Interviewer: A cysteine sits amid the leucines of a mostly helical site on our target, the UDP-N-acetylglucosamine--peptide N-acetylglucosaminyltransferase SPINDLY from Salvia splendens.

The target sequence is: MYQKALKADPTYKLAAECLAIVLTDLGTSLKLAGNTQEGIQKYYEAVKIDPHYDPAYYNLGVVYSEMMQYDTTLNCYEKAAIERPMYVEAYCNMGVIYKNRGDLESAIAYV

The starting 68-residue minibinder is: SLSAIVEELMETYSAEEIREIFKKALEAVKELVKENGLDDSEEVQELIEKLEKKADSLLEKVEAVFKQ

Co-folded model of the target and the binder:
């Protein structure tokens, strides 16, 4: 009963989003300081707290792209685009990866 | 996103009520940070302050919309 009231509570919704923001920003700061794996862990913690927090999925894509792990990058951008259907930045970055691989059919699909 | 949540709240709550909801949510975030041992981090404290400023800016926009 109390847990149902907390989930419907607008304070809980805002707290989850706020904490996801803090964790995501901390992840970015860790990545920029050279602690890339710890940064990745913070991004995953953010989506555990708020599974619909699309910026954390997008930032995971960015960090994996910087590591040249493009299959993982595409997976992360796809997850971000599921949570935000008009996520132009994610679609554009996916398109660039497909174009560089010569997969024009997939690249065009993300116009 | 915070803006989407706030827009949903504006269908039900006044600007004053939304400000109080934000205050309580930020207090809850600070308590969770403390419970997880993160409150000693200067960087985490700066991120929370940045979040508080973002919330204030969003609340000012909410209040402006309600005045119109």
């Amino acid at each position: 009963m109390y847990q149902k009231a907390l989930k419907a509570d607008p304070t809980y919704k805002l707290a989850a989003e706020c904490l996801a923001i803090v964790l995501t920003d901390l992840g970015t700061s860790l990545k920029l300081a050279g602690n890339t794996q710890e940064g990745i862990q913070k991004y995953y913690e953010a989506v555990k707290i708020d599974p619909h927090y699309d910026p954390a999925y997008y930032n995971l894509g960015v960090v994996y792209s910087e590591m040249m792990q493009y299959d993982t990058t595409l997976n992360c951008y796809e997850k971000a685009a599921i949570e935000r259907p008009m996520y132009v930045e994610a679609y554009c970055n996916m398109g660039v990866i497909y174009k560089n691989r010569g997969d024009l059919e997939s690249a065009i699909a993300y116009v | 996103s915070l803006s989407a949540i706030v827009e949903e709240l504006m269908e039900t709550y006044s600007a004053e009520e939304i400000r109080e909801i934000f205050k309580k949510a930020l207090e809850a975030v600070k308590e969770l940070v403390k419970e997880n041992g993160l409150d000693d981090s200067e960087e985490v404290q700066e991120l929370i302050e940045k979040l508080e400023k973002k919330a204030d800016s969003l609340l000012e926009k909410v209040e402006a919309v309600f005045k119109q």

What kind of evidence do we have?

Designer: Every structure and every effect on binding is a computed judgment of the interface, not a measurement.

Interviewer: Is the opening edit, L9M, bad news for binding?

Designer: Neither good nor bad, as predicted. In the binder's first helix, either side chain touches target Pro10 and Leu14. The starting design remains our baseline, the best so far.

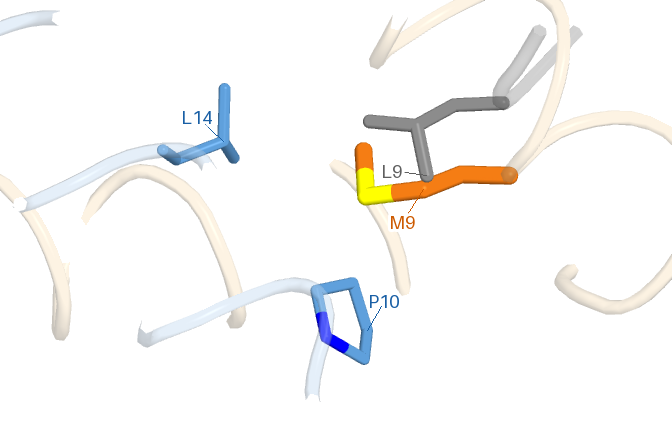
L9M is shown with the old side chain in gray, the new in orange, and target Pro10 and Leu14 in blue. Here and below, any dashes link polar atoms that lie close in one sampled model; some don't hold up in repeat predictions, and the text doesn't count them.

Interviewer: If I5S were built, would it beat the baseline?

Designer: Most likely, yes, so it is kept. Binder Ile5 lies against target Leu14 and Glu17, whereas serine hydrogen-bonds to Glu17. That polar pairing may outweigh the contacts lost, including binder Glu8's salt bridge to target Lys13.

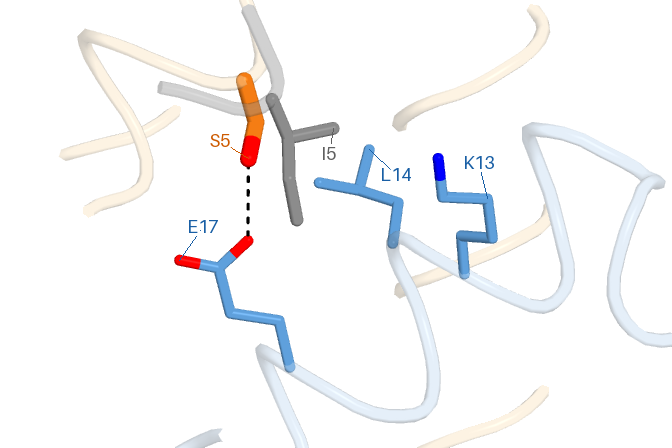
I5S is shown with target Lys13, Leu14 and Glu17.

Interviewer: Does A25L make the binder stick better?

Designer: No, predicted binding is far worse. Ala25, in the binder's second helix, nestles against target Leu14 and Ala15. With leucine the binder cannot be placed reliably, probably for lack of room.

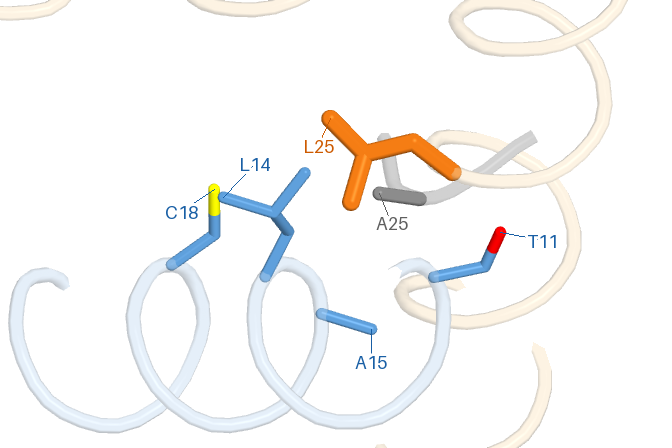
A25L is shown with target Thr11, Leu14, Ala15 and Cys18.

Interviewer: Is L47A bad news?

Designer: No, it is predicted to be neutral, and leucine stays. Leu47, in the binder's third helix, meets target Asp25 and Leu26, while alanine meets Val22 and Asp25. Bulk seems optional here.

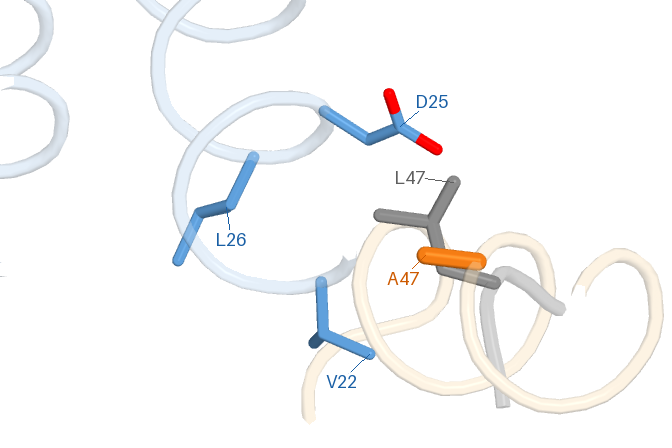
L47A is shown with target Val22, Asp25 and Leu26.

Interviewer: Would a V29W variant outdo the baseline?

Designer: Probably not; it is expected to fall far short. Binder Val29 fits among target Ala15, Cys18 and Leu19. Tryptophan leaves no dependable binding arrangement, suggesting its rings are too large.

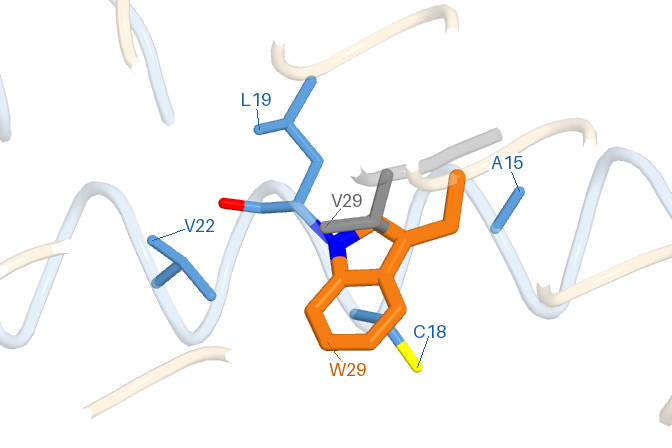
V29W is shown with target Ala15, Cys18, Leu19 and Val22.

Interviewer: Does L9M+K24R+A55L tighten binding?

Designer: Yes, predicted binding improves, and all three carry forward. Binder Leu55 reaches target Cys18, where alanine had no steady contact. Binder Met9 loses leucine's faint touch on target Pro10, and Arg24, like lysine, only grazes target Thr11. The added hydrophobic contact may help, but this round isolates no edit.

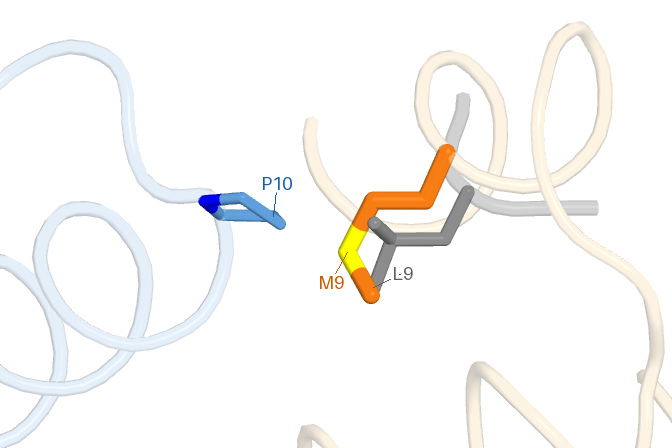
L9M is shown with target Pro10.

Interviewer: Is L2A bad news for the binder?

Designer: Yes, very bad in the prediction. Binder Leu2 rests against target Glu17 and Ile21 and makes a backbone hydrogen bond to Glu17. Alanine holds none of this, so the larger side chain probably anchors the start of the first helix.

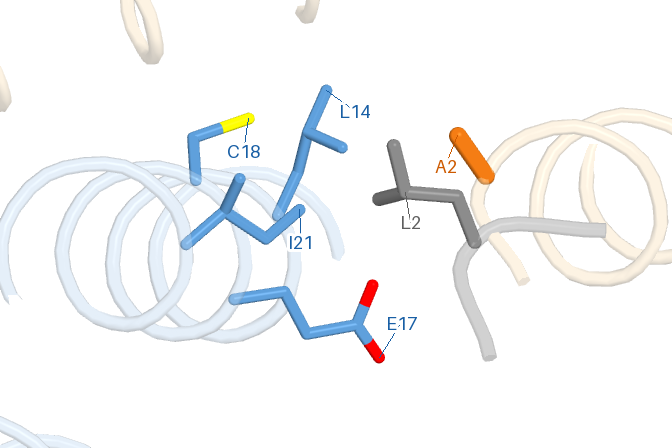
L2A is shown with target Leu14, Glu17, Cys18 and Ile21.

Interviewer: Assuming L55E were built, would it beat the baseline?

Designer: Probably not; it is expected to fall short. Binder Leu55 contacts target Cys18, which glutamate only brushes. A charge likely suits this nonpolar spot poorly, even though binder Ser1 gains a backbone hydrogen bond to target Glu17.

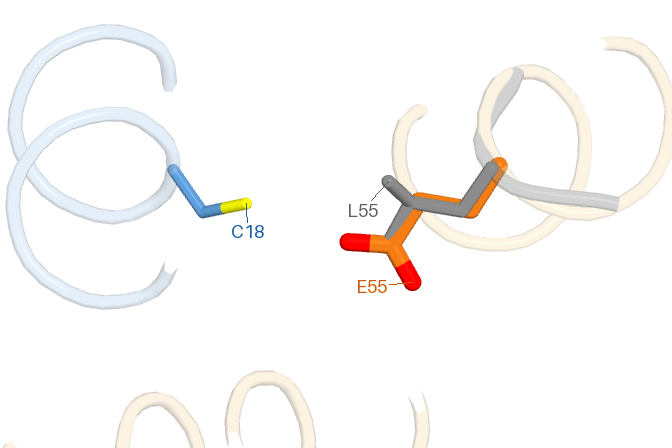
L55E is shown with target Cys18.

Interviewer: Does A28I help the binder stick?

Designer: Yes, modelled binding improves, and it joins the baseline. Ala28, in the binder's second helix, hardly reaches target Ala15. Isoleucine settles against both Ala15 and Tyr12, apparently filling spare space with nonpolar surface.

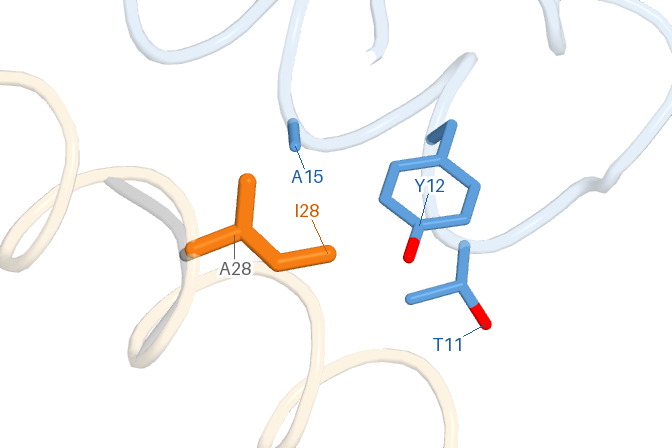
A28I is shown with target Thr11, Tyr12 and Ala15.

Interviewer: Does Y13F spell trouble?

Designer: No, the prediction is about level, so tyrosine stays. Either ring in this binder loop leans on target Pro10, suggesting the hydroxyl adds little.

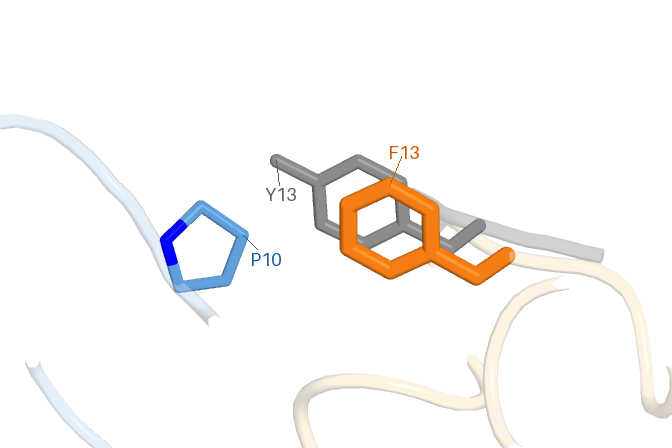
Y13F is shown with target Pro10.

Interviewer: Would I28M+V29E+L38H surpass the baseline?

Designer: Probably not; it is predicted to be far worse. Beforehand, binder Ile28 touches target Tyr12 and Ala15, Val29 touches target Ala15 and Leu19, and loop residue Leu38 skims target Leu23, Leu26 and Lys42. Afterward, no convincing complex emerges. Burying glutamate is a plausible cause, but the edits cannot be separated.

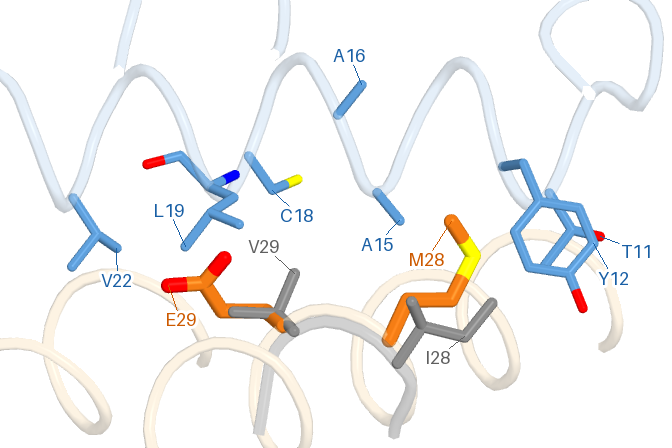
I28M+V29E is shown with the variant laid onto the earlier design's pose, near target residues including Tyr12, Ala15, Cys18 and Leu19.

Interviewer: Does F22L improve the grip?

Designer: No, computed binding stays roughly where it was, and phenylalanine remains. Both side chains reach target Leu14 from the second helix, so a ring seems unnecessary. New contacts from binder Leu2 to target Cys18 and binder Ile21 to target Thr11 bring no clear gain.

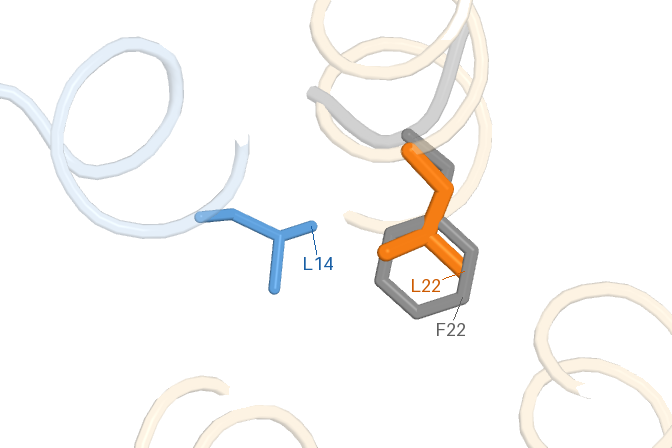
F22L is shown with target Leu14.

Interviewer: Is I21N+R24S+L32Y bad news?

Designer: Neither good nor bad, by prediction, so the baseline stands. Binder position 21 trades nonpolar contact with target Pro10 for a hydrogen bond to Thr11, which Ser24 touches less than arginine does. Binder Tyr32 keeps leucine's contact with target Leu19 and adds Leu23 and Ile49. Binder Met9 and Val29 lose target Leu14 and Ala15, respectively, so gains and losses may cancel.

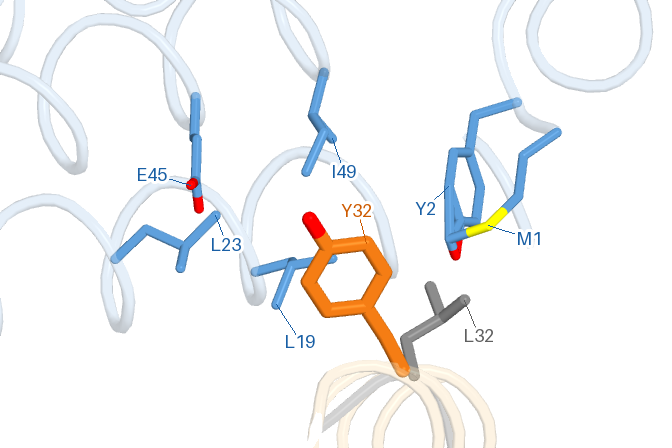
L32Y is shown with target residues including Leu19, Leu23 and Ile49.

Interviewer: If built, would N36M+L51V beat the baseline?

Designer: Most likely, yes, and both are kept. Binder Asn36 has no steady partner, while methionine reaches target Leu23. Binder Val51 retains leucine's contact with target Cys18 and adds target Ile21, though binder Leu55 leaves Cys18. Wider hydrophobic coverage may explain the gain, but neither edit is tested alone.

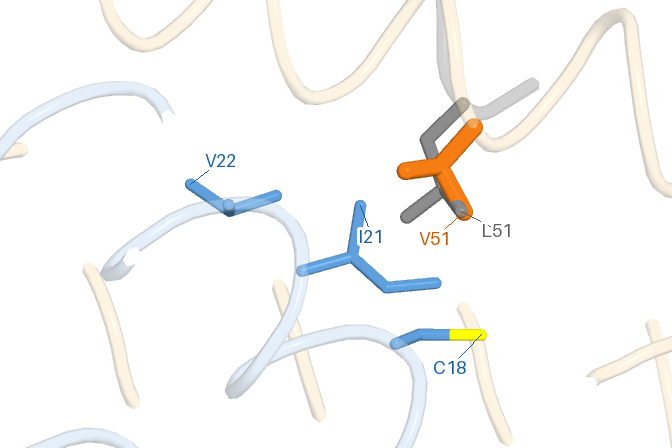
L51V is shown with target Cys18, Ile21 and Val22.

Interviewer: Does S5A+F22Y+M36L make it stick better?

Designer: No, predicted binding worsens. Binder Ala5 lacks serine's hydrogen bond to target Glu17. Target Leu14 is only grazed by Tyr22, where phenylalanine sat against it, and loses binder Met9. Binder Leu36 meets target Leu23 as methionine does. Any of those losses could contribute.

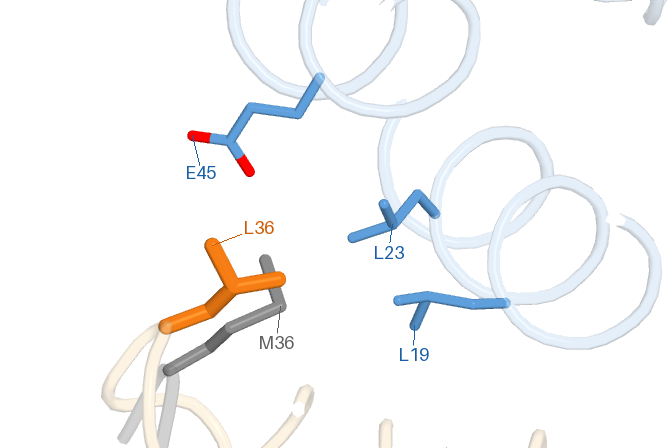
M36L is shown with target Leu19, Leu23 and Glu45.

Interviewer: Is V29I bad news for binding?

Designer: No, it is predicted to be about even, so valine stays. Isoleucine keeps valine's contact with target Ala15 and adds Cys18, which binder Leu2 and Leu55 also gain. The contacts don't explain why no benefit follows.

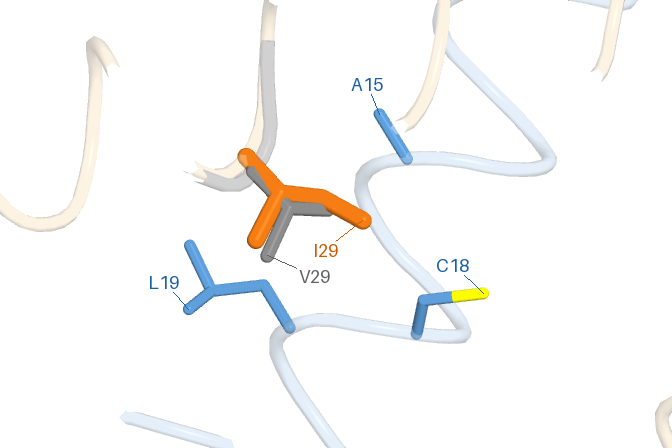
V29I is shown with target Ala15, Cys18 and Leu19.

Interviewer: Which design is best overall?

Designer: The one carrying I5S+L9M+K24R+A28I+N36M+L51V+A55L. It is predicted to bind far better than the start, with a confidently modelled interface.

Its sequence is: SLSASVEEMMETYSAEEIREIFKRALEIVKELVKEMGLDDSEEVQELIEKVEKKLDSLLEKVEAVFKQ

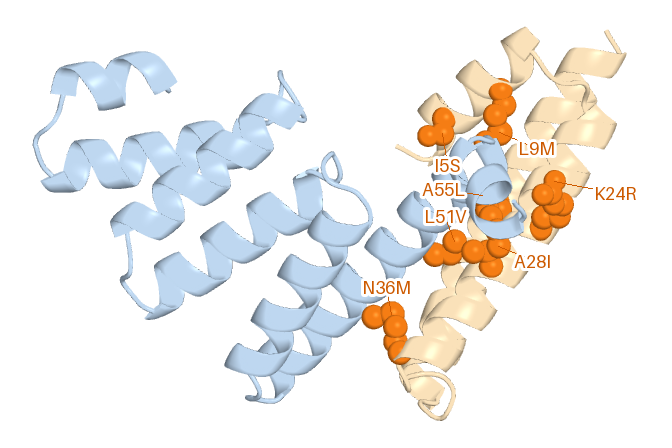
The whole final complex is shown with the target in pale blue, the binder in pale orange, and side chains that differ from the start as orange spheres.

Interviewer: What does this target want from a binder?

Designer: The predictions favor a broad nonpolar face with carefully sized side chains. Binder Leu2 should stay large against target Glu17 and Ile21. Around target Ala15, they favor small alanine at binder position 25, isoleucine at 28, and valine or isoleucine at 29. Phenylalanine or leucine at 22 covers target Leu14. Binder Met36, Val51 and Leu55 extend the face over target Leu23, Cys18, Ile21 and Leu14, though each arrives in a combined round.

Among polar contacts, they favor binder Ser5 hydrogen-bonding to target Glu17. The final model also has salt bridges from binder Glu8 to target Lys13 and binder Arg24 to target Asp9, whose individual worth is unknown.

They argue against shrinking binder Leu2 to alanine, crowding positions 25 and 29, and putting glutamate at 55 or, less certainly, at 29.